Interviewer: The target is an ABM domain-containing protein.

Target sequence: MSGMNNKAGAVRLSGFLRCLSEDDVELVRQHLPDHIRLTRAEPGCISFEVSQTDDPLVWRVEELFTDRPAFDFHQQRTRASAWFKATSAIPRDYEITTLP

Starting nanobody: EVQLVESGGGLVQPGGSLTLSCAASGFLVGTVWMAWYRQAPGKKRELVAGIDKYGNTDYMDSVKGRFTISRDNAKNSVYLQMNSLRAEDTAVYYCATRMIVPLDDPRKLRLIGLWGQGTLVTVSS

Designer: All structures and binding effects here come from computation rather than measurement.

Interviewer: Numbering sequentially along each chain, the first round is p.Trp33Arg, in the binder's CDR1. What happens?

Designer: Predicted affinity decreases. Tryptophan rests against the target's Arg79 and Phe84, which arginine only grazes. Binder Leu47 and Arg98 also lose Phe84, and binder Asp58 loses its salt bridge to target Lys85. The broad ring probably supports this whole patch. The starting design remains the template, our best so far.

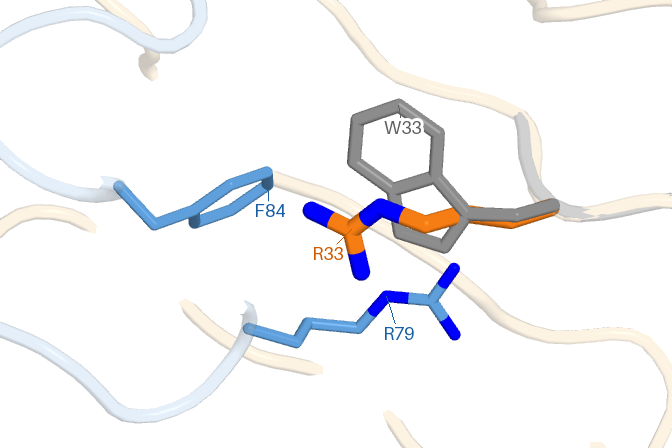
The p.Trp33Arg swap, with the old binder laid onto the new pose, shows the old side chain in gray, the new in orange, and target Arg79 and Phe84 in blue. These views use one predicted model apiece and draw its polar contacts as dashes; only those that persist from model to model count as bonds in the text.

Interviewer: What about p.Tyr54Asn, in CDR2?

Designer: Predicted binding is essentially unchanged. Tyrosine only brushes target Gln76, and asparagine has no lasting contact, so there seems little to lose.

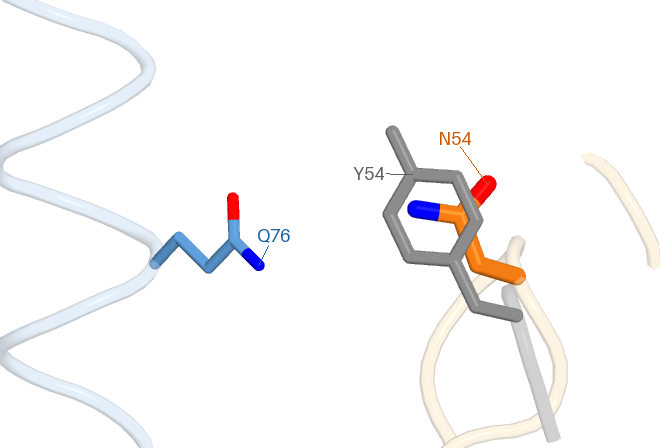
The p.Tyr54Asn swap is shown with target Gln76.

Interviewer: And p.Asp58Ser, also in CDR2?

Designer: That is computed to be strongly unfavorable. Aspartate pairs with the positive charge of target Lys85, which neutral serine cannot match. That loss may matter, but the variant cannot be placed reliably on the target, so the cause is uncertain.

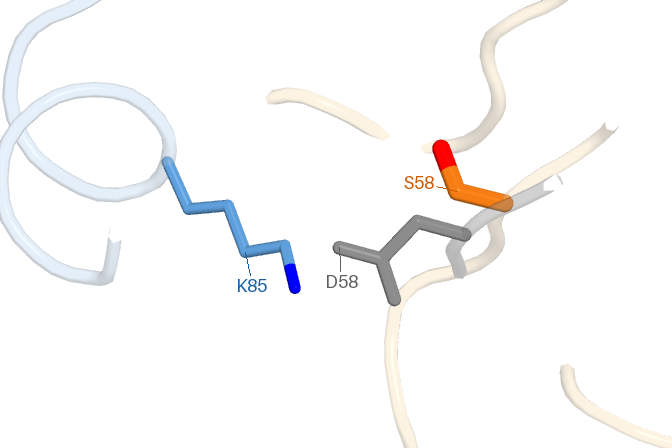
The p.Asp58Ser swap appears with target Lys85.

Interviewer: In CDR3, what does p.Arg110Asn do?

Designer: Predicted affinity decreases sharply. Arginine forms a salt bridge with target Asp93, and asparagine is shorter and uncharged. Again the modelled complex is too uncertain to reveal the new contacts.

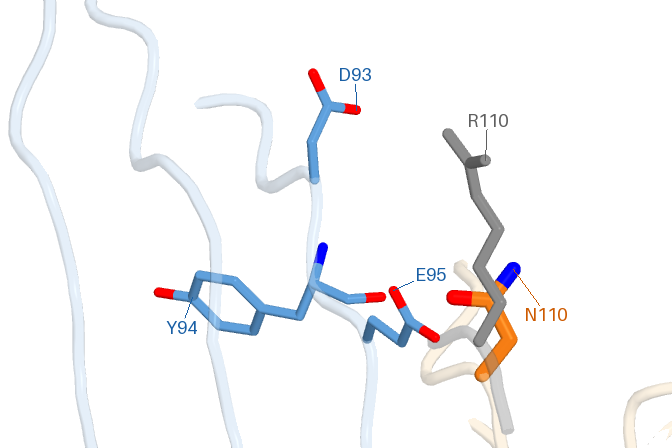
Target Asp93, Tyr94 and Glu95 accompany p.Arg110Asn.

Interviewer: How does p.Arg107Leu fare, in the same loop?

Designer: Predicted binding is reduced. The backbone hydrogen bond to target Thr98 survives, and leucine adds contact with target Pro100, so the contacts do not explain the decline.

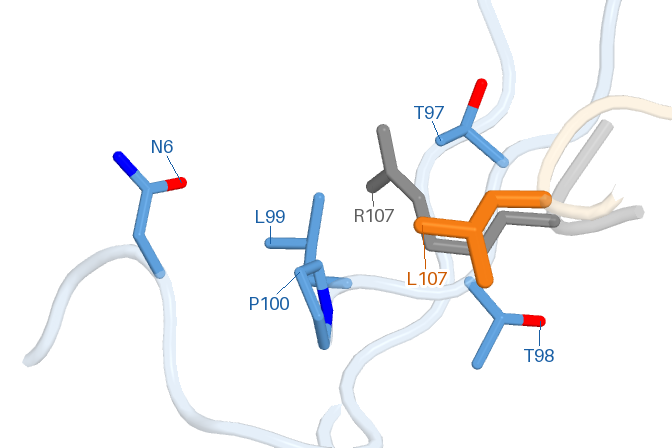
The p.Arg107Leu swap is shown with target residues including Thr98 and Pro100.

Interviewer: What comes of p.Arg110Ile?

Designer: It is predicted to destabilize the complex. Isoleucine leans against target Glu95 but gives up the salt bridge to Asp93. A nonpolar side chain is probably a poor partner for these acidic residues on the target's strand.

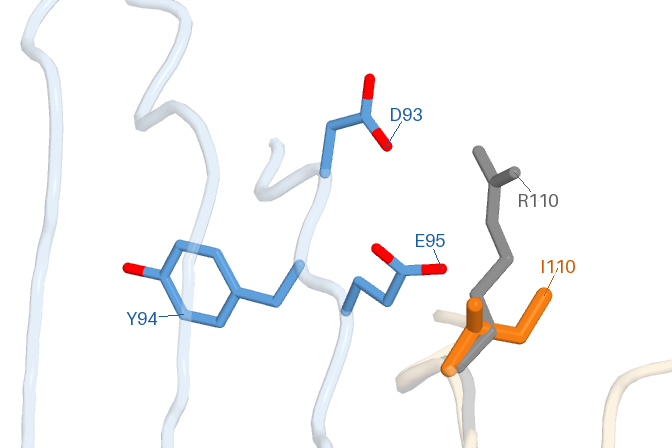
The p.Arg110Ile swap appears with target Asp93, Tyr94 and Glu95.

Interviewer: And p.Arg98Phe, near the start of CDR3?

Designer: Predicted affinity increases, and this becomes the template. Arginine touches target Phe84 and hydrogen-bonds to the backbone of Ser88, but sits near another positive charge, target Arg92. Phenylalanine lies against target Arg79 and Phe84. Relief of repulsion and an aromatic fit plausibly outweigh the lost hydrogen bond.

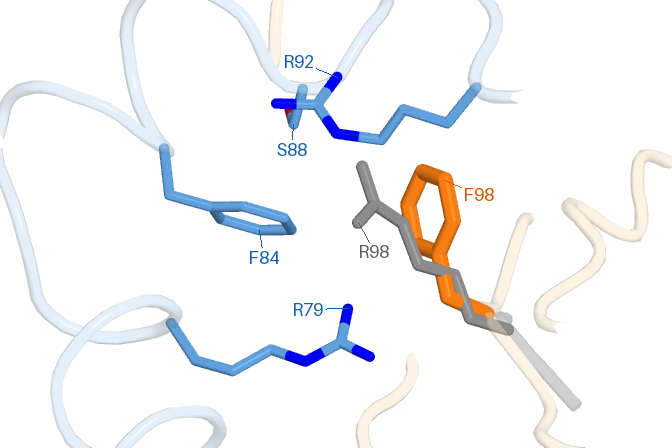
Target Arg79, Phe84, Ser88 and Arg92 are drawn with p.Arg98Phe.

Interviewer: On that template, what does p.Leu111Ser do in CDR3?

Designer: It is computed to be unfavorable. Both residues make a backbone hydrogen bond to target Tyr94, but only leucine also nestles against that residue. Small, polar serine apparently cannot supply the nonpolar surface needed.

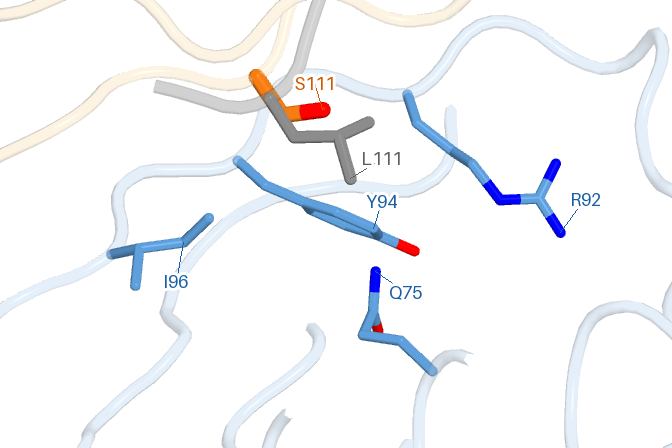
The p.Leu111Ser swap is shown with target Gln75, Arg92, Tyr94 and Ile96.

Interviewer: What about nearby p.Leu109Glu?

Designer: Predicted binding is improved. The backbone hydrogen bond to target Ile96 stays, and glutamate adds a salt bridge to target Arg68, a charge leucine cannot pair with. Binder Leu111 also gains contact with target Arg92. The charge pair is the likely reason, and the swap joins the template.

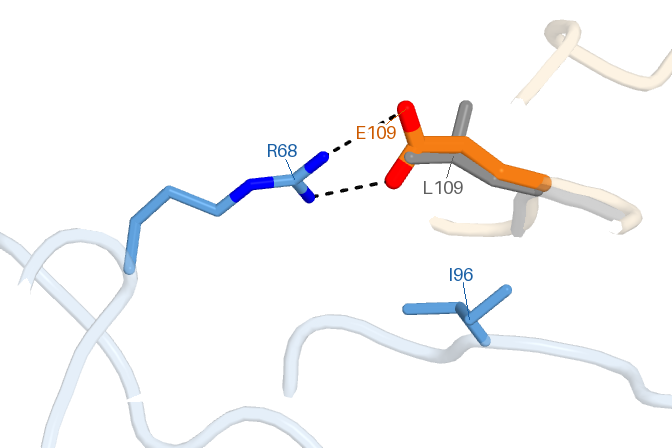
Target Arg68 and Ile96 accompany p.Leu109Glu.

Interviewer: How does p.Arg110Lys compare?

Designer: Predicted affinity stays about level. In this template, arginine no longer holds its salt bridge and only skims target Tyr94 and Ile96. Lysine skims those and Asp93. Keeping a positive charge may be enough, although asparagine and isoleucine are judged on an earlier template. Arginine stays.

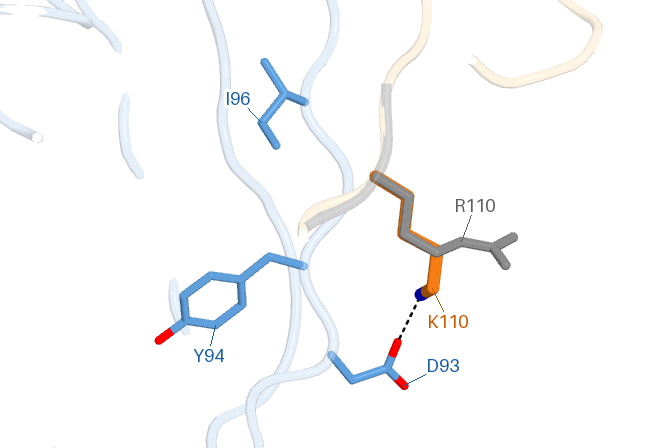
The p.Arg110Lys swap appears with target Asp93, Tyr94 and Ile96.

Interviewer: Back in CDR2, what follows from p.Tyr59Asp?

Designer: It is computed to be roughly neutral and is not kept. Tyrosine makes only glancing contact with target Lys85, and aspartate forms no stable interaction despite its complementary charge.

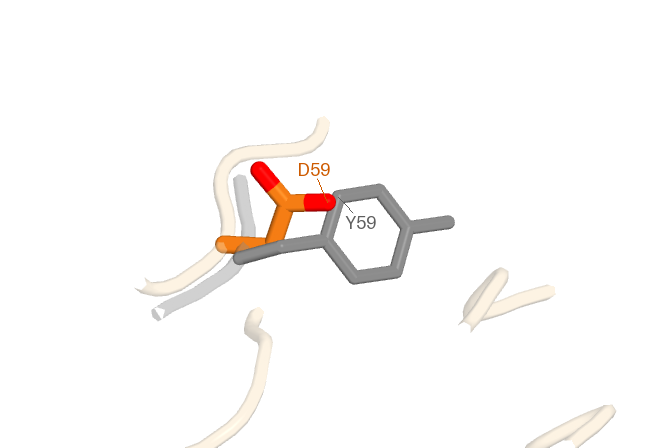
The p.Tyr59Asp swap is shown with no target residue near enough to draw.

Interviewer: And p.Arg107Ile?

Designer: Predicted binding is about the same, so the template stands. Isoleucine trades contact with target Pro100 for Thr97, while the backbone bond to Thr98 holds.

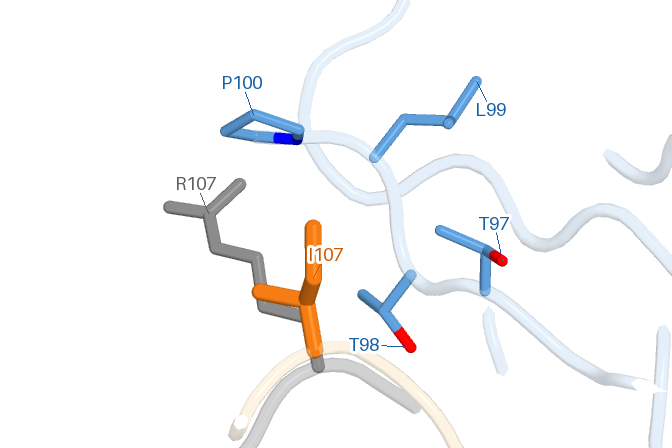
Target Thr97, Thr98, Leu99 and Pro100 are drawn with p.Arg107Ile.

Interviewer: What if that side chain goes entirely, with p.Arg107Gly?

Designer: Predicted affinity hardly moves, and arginine stays. Glycine loses target Pro100 but retains the bond to Thr98. This suggests the position works mainly through its backbone, though leucine's setback on the starting template remains unexplained.

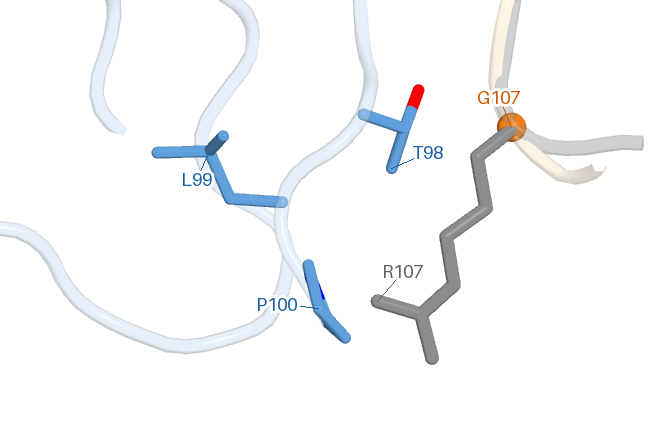
The p.Arg107Gly swap is shown with target Thr98, Leu99 and Pro100.

Interviewer: What does the round with p.Tyr54Thr show?

Designer: Predicted binding is effectively unchanged, as is the template. Like asparagine, threonine drops the faint contact with target Gln76 at no apparent cost.

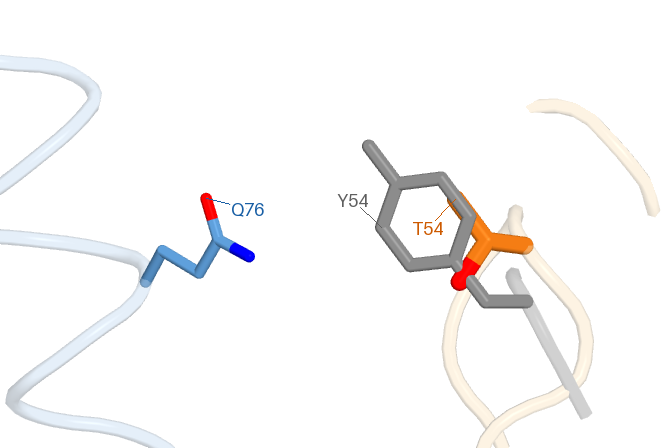
Target Gln76 accompanies p.Tyr54Thr.

Interviewer: How about p.Gly113Gln, in CDR3?

Designer: It is predicted to stabilize the complex and enters the template. Glycine has no persistent contact, whereas glutamine hydrogen-bonds to the backbone of target Ile90 and Arg92 and lies against Pro91 and Arg92. Its long amide side chain seems suited to reaching exposed backbone. Binder Phe98 also gains contact with target Ser88, and binder Trp115 with target Ala89.

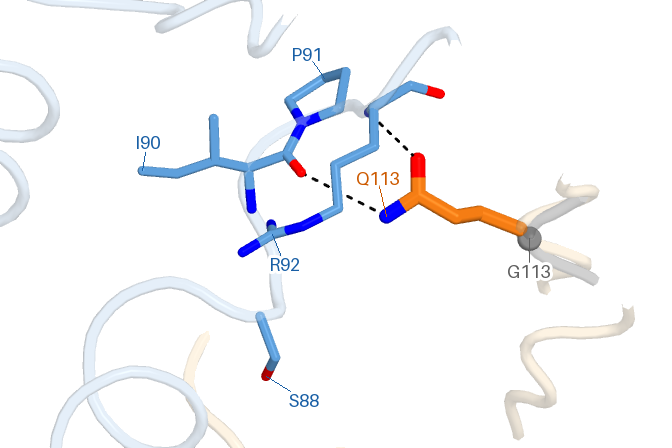
The p.Gly113Gln swap appears with target Ser88, Ile90, Pro91 and Arg92.

Interviewer: And p.Asp58Ile?

Designer: The computed effect is about neutral, so aspartate stays. The salt bridge gives way to light contacts with target Arg79, Ala80, Phe84 and Lys85. Binder Tyr54 settles against target Gln76, while binder Lys64 comes near the like-charged target Lys85. The bridge thus looks dispensable here. Isoleucine's bulk may compensate where serine cannot, or this template may be more tolerant.

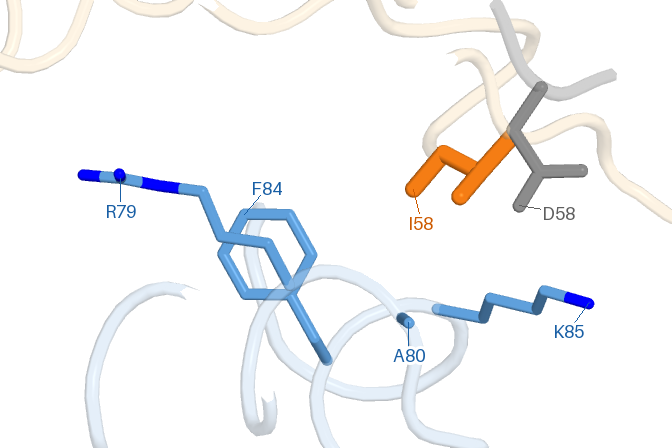
Target Arg79, Ala80, Phe84 and Lys85 are drawn with p.Asp58Ile.

Interviewer: Which design is best overall?

Designer: The one carrying p.Arg98Phe/p.Leu109Glu/p.Gly113Gln. Its predicted binding is greatly improved over the start, and its interface is modelled with confidence.

Final sequence: EVQLVESGGGLVQPGGSLTLSCAASGFLVGTVWMAWYRQAPGKKRELVAGIDKYGNTDYMDSVKGRFTISRDNAKNSVYLQMNSLRAEDTAVYYCATFMIVPLDDPRKERLIQLWGQGTLVTVSS

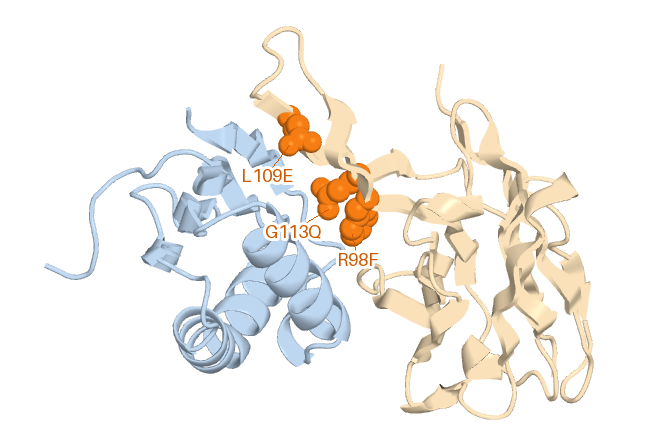
The whole final complex shows the target in pale blue and the binder in pale orange, with the side chains from p.Arg98Phe/p.Leu109Glu/p.Gly113Gln as orange spheres.

Interviewer: So what does this target want from a binder?

Designer: The predictions favor aromatic and nonpolar cover for target Phe84, supplied by binder Trp33, Phe98 and Leu47. They also favor CDR3 running along the target's strand, with the backbones of binder residues 107, 109 and 111 bonded to target Thr98, Ile96 and Tyr94. There, binder 109 does better with an acid facing target Arg68, and 111 with a hydrophobic side chain. Glutamine at binder 113 engages the target's backbone at Ile90 and Arg92, while framework Tyr37, Arg45 and Trp115 meet the target's loop around Ala89.

The predictions argue against arginine at binder 33 or 98, serine at 58 or 111, and leucine at 107. Position 110 is safest kept positive, 58 accepts aspartate or, in the final template, isoleucine, and 54 and 59 tolerate the swaps tried.